Client: My target is an HTH arsR-type domain-containing protein from Alphaproteobacteria: MDNITAIAALAALAQSTRLETFRLLVRHEPDGVPAGELARLLDVPQNTMSAHLATLSRAGLVTSERQSRSIIYRADLTACET

The starting minibinder is: MSEEKKEQLFILSIKISTQLIIIYAIKEARAELKKSGSKSKKEIKRRDKYWRKHLKRAIKMAKKFIKEYEKVAA

Predicted complex (target, then binder):
Amino acid sequence: MDNITAIAALAALAQSTRLETFRLLVRHEPDGVPAGELARLLDVPQNTMSAHLATLSRAGLVTSERQSRSIIYRADLTACET
Amino acid sequence: MSEEKKEQLFILSIKISTQLIIIYAIKEARAELKKSGSKSKKEIKRRDKYWRKHLKRAIKMAKKFIKEYEKVAA
Repeated sequence: MDNITAIAALAALAQSTRLETFRLLVRHEPDGVPAGELARLLDVPQNTMSAHLATLSRAGLVTSERQSRSIIYRADLTACET
Repeated sequence: MSEEKKEQLFILSIKISTQLIIIYAIKEARAELKKSGSKSKKEIKRRDKYWRKHLKRAIKMAKKFIKEYEKVAA
């Protein structure tokens, strides 16, 4: 059994900004949100937002896709299913 | 109870909790969309179809993990 992903998800959501980021991404499904817009909406520095998004991505809670000059993030609503 | 079973139950608890967080976030998004009135009827319908699909899926997964928890804990 691979327990690493479940523990990572718990750790990723145990911080207020990361939890709010996940909720905000769900609110914008299925379109997603650019990283810069997330930073603006949550009023955090872009480097801080990037670190939070990396943590959420490593935990399998968000995915990203490059669209033109932006990286678009989406919540992964199939997280922790295995 | 073995240490392996204890760890398994803890991991299942996390999986259940994660599904409950997903369920709550979807319900919150649906309620906010209806309340705001800022989106078109077409956009509301598109988002609600997507959210209903994933709400049903998350509830199914939470129930699955609860059943697994009960079996291990028995």

Where do they meet?

Consultant: The binder's first helix lies along a largely hydrophobic target surface that includes Ile7, Leu10, Phe22 and Val26. Its second helix meets target loops around Glu29 to Asp31 and Leu77 to Glu81. These structures and binding effects, however reasonable, are computed rather than measured.

Client: What does changing binder arginine 47 to leucine do?

Consultant: Arg47 hydrogen-bonds to the target's Glu29 backbone and forms a salt bridge with Asp31. The modelled interaction gets much weaker, with no reliable pose. Leucine can make neither bond, which may be why.

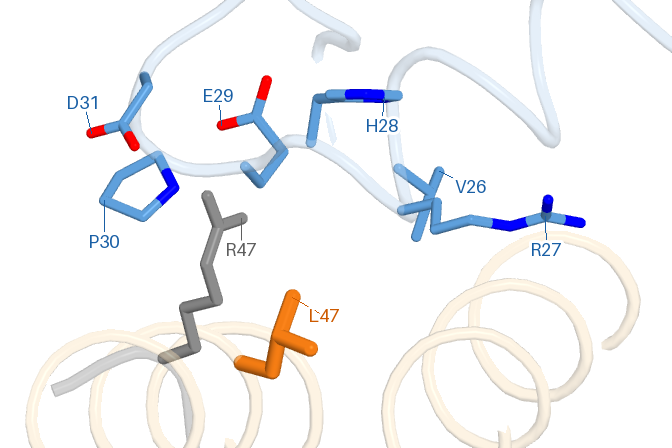
Arginine 47 to leucine, overlaid on the earlier pose, with the old side chain gray, the new orange and target residues, including Glu29 and Asp31, blue. Here and below, any dashes link polar atoms that lie close in one sampled model; the discussion ignores those that don't recur across predictions.

Client: And arginine 47 to methionine?

Consultant: The same bonds are at stake, and the modelled interaction again weakens sharply. No dependable pose emerges, so length and flexibility alone seem insufficient.

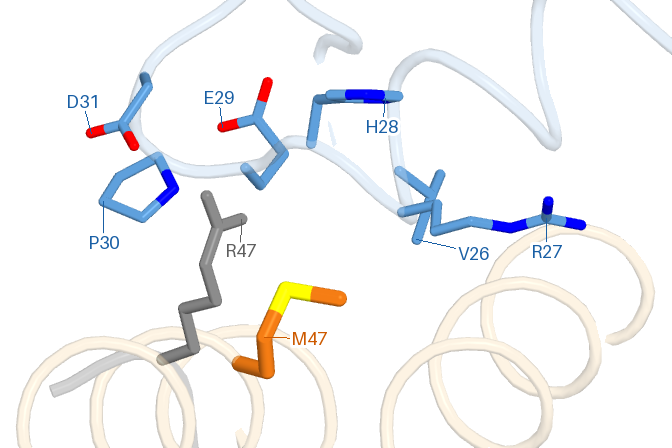
Arginine 47 to methionine, overlaid on the earlier pose near target Glu29 and Asp31.

Client: What about glutamate 28 to aspartate?

Consultant: Glu28, on the first helix, pairs with target Arg23. Predicted strength hardly changes. Aspartate pairs with both Arg23 and Arg27, suggesting either acid suits this spot. The baseline, our best design so far, keeps glutamate.

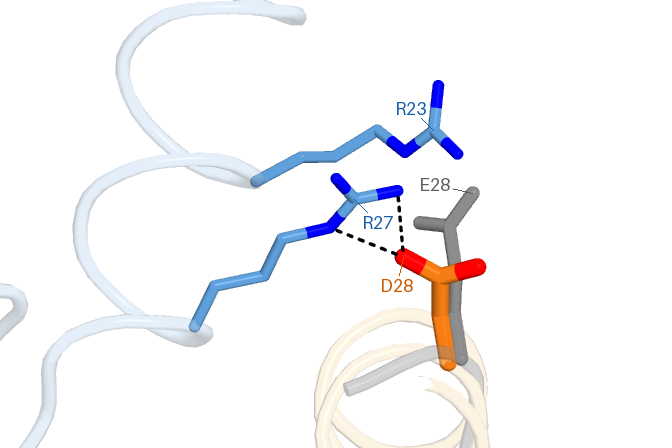
Glutamate 28 to aspartate, beside target Arg23 and Arg27.

Client: Arginine 47 to threonine?

Consultant: This replaces the link to target Glu29 and Asp31, and the modelled interaction gets weaker. Threonine, probably too short, makes no lasting contact, and binder Arg46 also loses target Pro30 and Asp31.

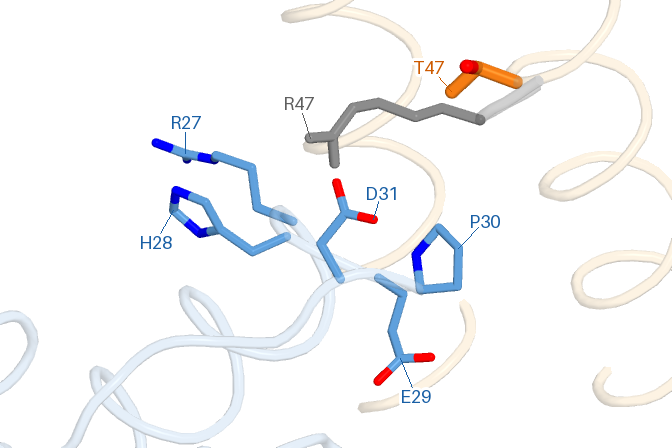
Arginine 47 to threonine, near target Glu29, Pro30 and Asp31.

Client: Isoleucine 11 to aspartate?

Consultant: Ile11 rests against target Asn3 and Ile7. The modelled interaction becomes far weaker. The variant has no trustworthy pose, plausibly because burying a charge beside a hydrophobic surface is costly.

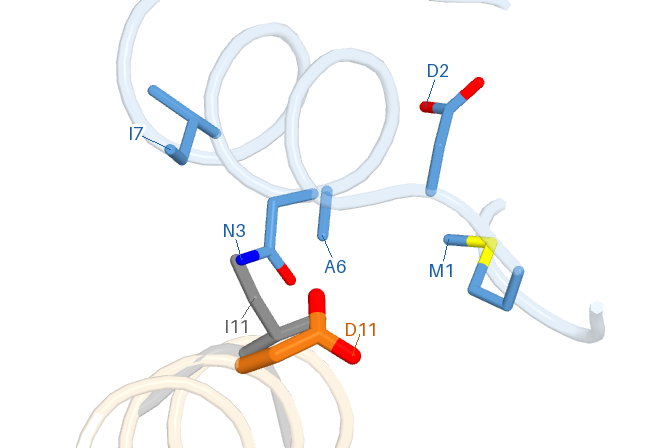
Isoleucine 11 to aspartate, near target Asn3 and Ile7.

Client: How does alanine 29 to glutamine fare?

Consultant: Binder Ala29 sits against target Arg27. Predicted binding falls steeply, and the binder's placement becomes uncertain. There may be too little room for glutamine.

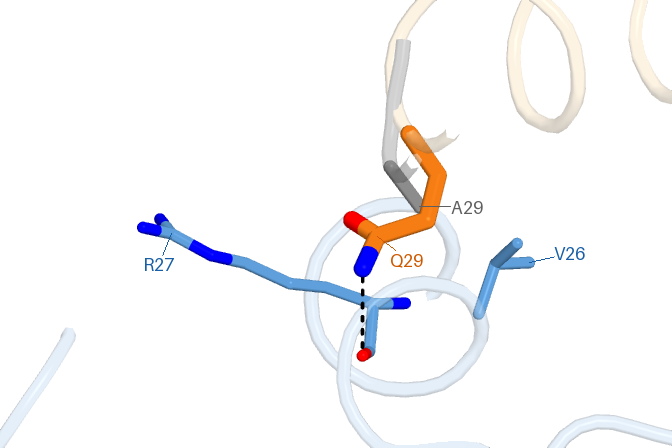
Alanine 29 to glutamine, near target Val26 and Arg27.

Client: Tyrosine 50 to isoleucine?

Consultant: Tyr50, on the second helix, hydrogen-bonds to target Glu29 and Arg74 and lies against Glu29, Pro30 and Leu77. The replacement weakens the modelled interaction. Isoleucine reaches only Pro30, apparently unable to cover the same surface as the ring.

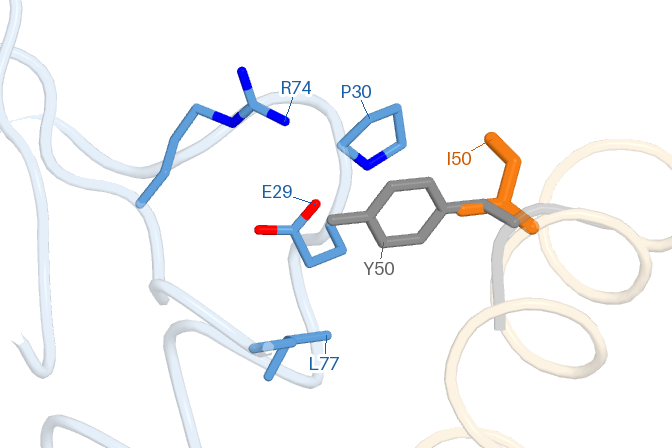
Tyrosine 50 to isoleucine, among target Glu29, Pro30, Arg74 and Leu77.

Client: Threonine 18 to valine?

Consultant: Thr18, on the first helix, touches target Cys80. The modelled interaction gets stronger. Valine keeps that contact, and binder Lys15 gains one with target Met1. Exchanging a hydroxyl for a methyl probably suits these nonpolar surroundings. Val18 enters the baseline.

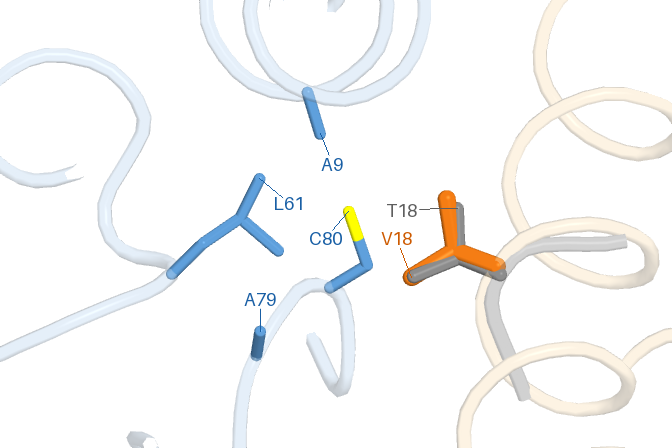
Threonine 18 to valine, near target Ala9 and Cys80.

Client: Arginine 47 to lysine?

Consultant: Arg47 still holds target Glu29 and Asp31. With lysine, the modelled interaction stays about level. The Glu29 backbone bond survives without the salt bridge, suggesting that a long, positive hydrogen-bond donor is what counts. The baseline keeps arginine.

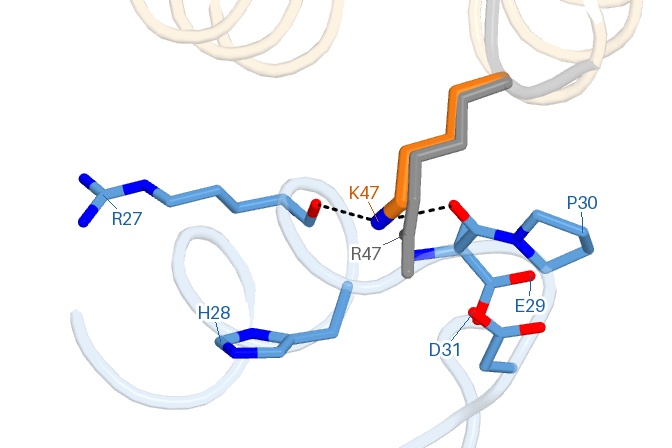
Arginine 47 to lysine, near target Glu29 and Asp31.

Client: What happens with tyrosine 50 to phenylalanine?

Consultant: This removes the hydroxyl that bonds to target Glu29 and Arg74. Predicted binding is essentially unchanged. The ring still covers Glu29, Pro30 and Leu77, so, given the isoleucine result, it seems to matter more than the hydroxyl. Tyrosine stays.

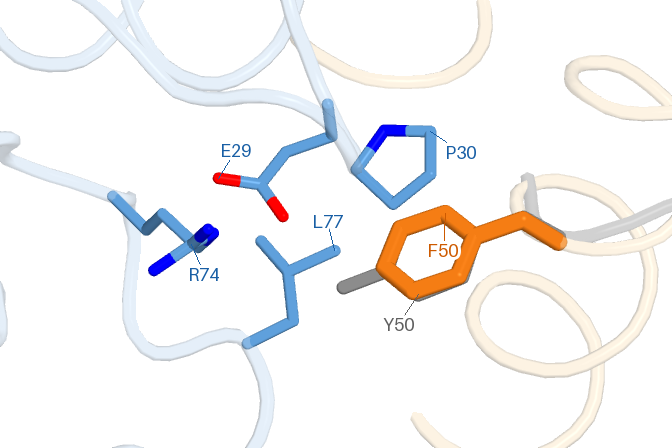
Tyrosine 50 to phenylalanine, among target Glu29, Pro30, Arg74 and Leu77.

Client: Arginine 57 to phenylalanine?

Consultant: Arg57 lies against target Glu81 in a salt bridge. The modelled interaction holds steady. Phenylalanine contacts Cys80 and Glu81 while first-helix contacts rearrange, so gains may offset losses. It is not carried forward.

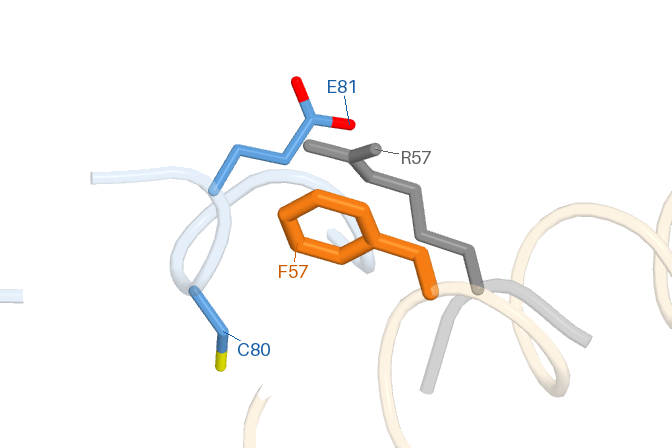
Arginine 57 to phenylalanine, beside target Cys80 and Glu81.

Client: Valine 18 to serine?

Consultant: Val18 touches target Cys80. Here the modelled interaction gets much weaker. Serine still reaches Cys80, but binder Ile14 loses target Ile7. The order of valine, then threonine, then serine suggests a preference for branched, nonpolar bulk.

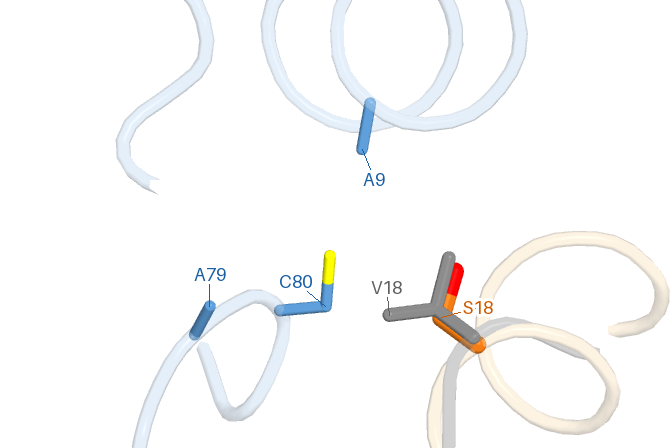
Valine 18 to serine, near target Ala9 and Cys80.

Client: Isoleucine 26 to threonine?

Consultant: Binder Ile26 only grazes target Val26 and Leu77. Predicted binding weakens greatly. Threonine just brushes Val26, while binder Ile21 and Ala29 lose target Leu13 and Arg27, respectively. Isoleucine may support packing along the helix despite its light contact.

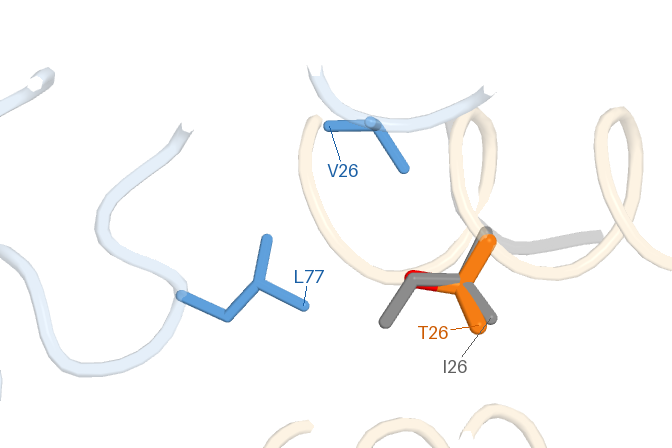
Isoleucine 26 to threonine, near target Val26 and Leu77.

Client: And tryptophan 51 to histidine?

Consultant: Trp51 bonds to the target's Val26 backbone and leans on Arg27. The modelled interaction strengthens, and His51 joins the baseline. Histidine only skims Val26, Arg27 and Glu29. Binder Arg57 gains target Thr78 but other packing is lost, so the contacts don't readily explain the gain.

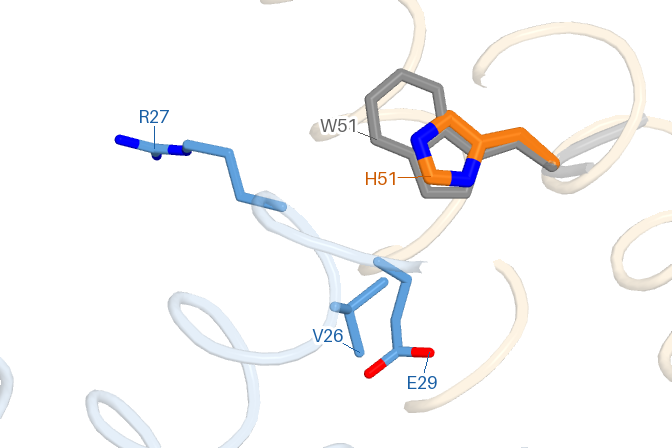
Tryptophan 51 to histidine, near target Val26, Arg27 and Glu29.

Client: Histidine 54 to tyrosine?

Consultant: His54 rests on target Leu77. The result is a weaker modelled interaction. Tyrosine bonds to the Leu77 and Cys80 backbones, but the binder shifts, and its Val18 and Arg46 lose target Cys80 and Pro30, respectively. Fitting the larger ring may cost more than its bonds return.

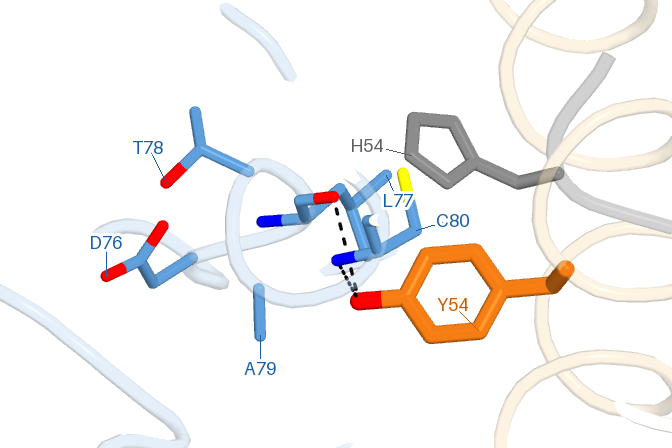
Histidine 54 to tyrosine near target Leu77 and Cys80, with the old binder overlaid on the new pose.

Client: Isoleucine 11 to methionine, together with lysine 34 to leucine?

Consultant: Ile11 contacts target Asn3 and Ile7, whereas binder Lys34 has no stable target partner. The pair weakens the modelled interaction. Methionine keeps both contacts and leucine makes none, while binder Val18 loses target Cys80 amid other rearrangements. Neither replacement can be blamed alone.

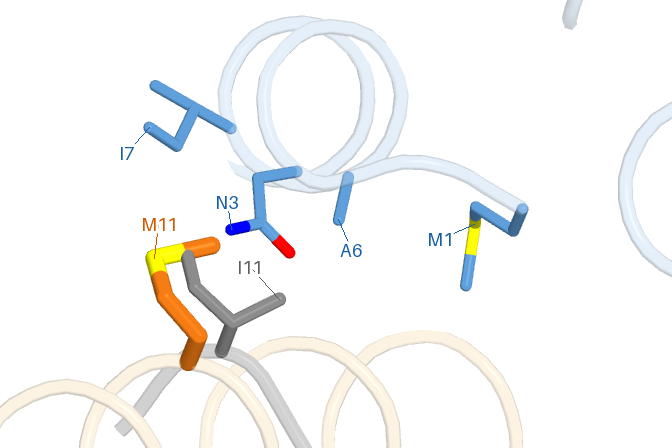
Isoleucine 11 to methionine, near target Asn3 and Ile7.

Client: Glutamine 19 to glutamate?

Consultant: Gln19 hydrogen-bonds to the target's Ala79 backbone. The modelled interaction is far weaker. The pose moves, leaving glutamate in faint contact with target Met1 and Cys80. Its side chain cannot donate a hydrogen bond, and its charge may be unwelcome near target Glu81.

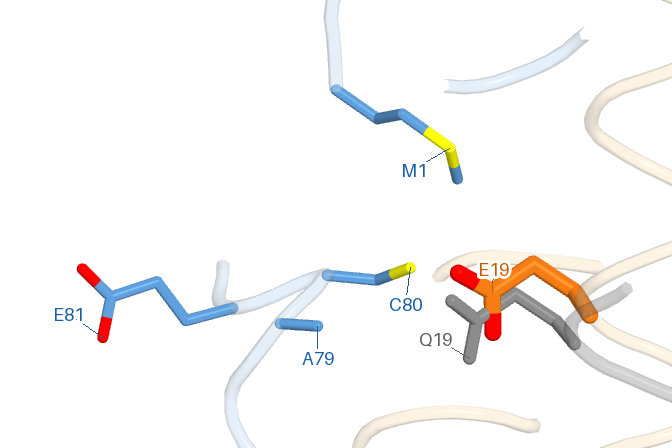
Glutamine 19 to glutamate, near target Met1, Ala79, Cys80 and Glu81.

Client: Histidine 51 to tyrosine, with alanine 58 to histidine?

Consultant: His51 lightly touches target Val26, Arg27 and Glu29, and binder Ala58 has no persistent contact. The modelled interaction grows stronger, and both replacements are kept. Tyr51 bonds to the target's Val26 and Arg27 backbones and lies against Val26 and Glu29. His58 bonds to the target's Leu77 backbone and touches Glu81. Either or both could be responsible.

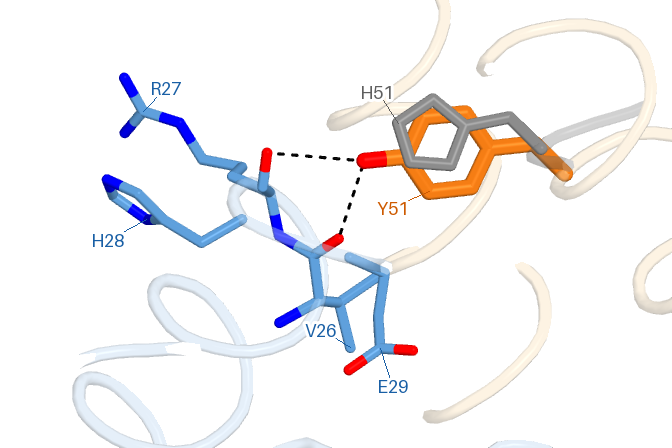
Histidine 51 to tyrosine, near target Val26, Arg27 and Glu29.

Client: Which design is best overall?

Consultant: The one carrying Val18, Tyr51 and His58, whose modelled interaction is much stronger than the starting design's: MSEEKKEQLFILSIKISVQLIIIYAIKEARAELKKSGSKSKKEIKRRDKYYRKHLKRHIKMAKKFIKEYEKVAA

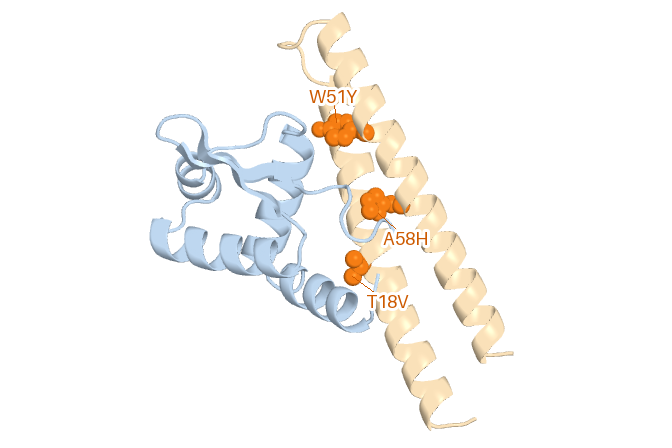
The final complex, with the target pale blue, the binder pale orange and side chains that differ from the start as orange spheres.

Client: So what does this target want from a binder?

Consultant: The predictions favor a nonpolar face on the binder's first helix, formed by isoleucines 11, 14, 21, 22 and 26, valine at 18 and small alanines at 25 and 29. Beside it, they favor a neutral donor at 19 for the target backbone and an acid at 28 facing target Arg23.

On the second helix, they favor a long, positive donor at 47 for the target's Glu29 backbone, an aromatic ring at 50, and Tyr51 together with His58, both bonding to target backbone. They argue against charge at 11 or 19, small polar side chains at 18 or 26, glutamine's bulk at 29, tyrosine at 54, and short or nonpolar residues at 47.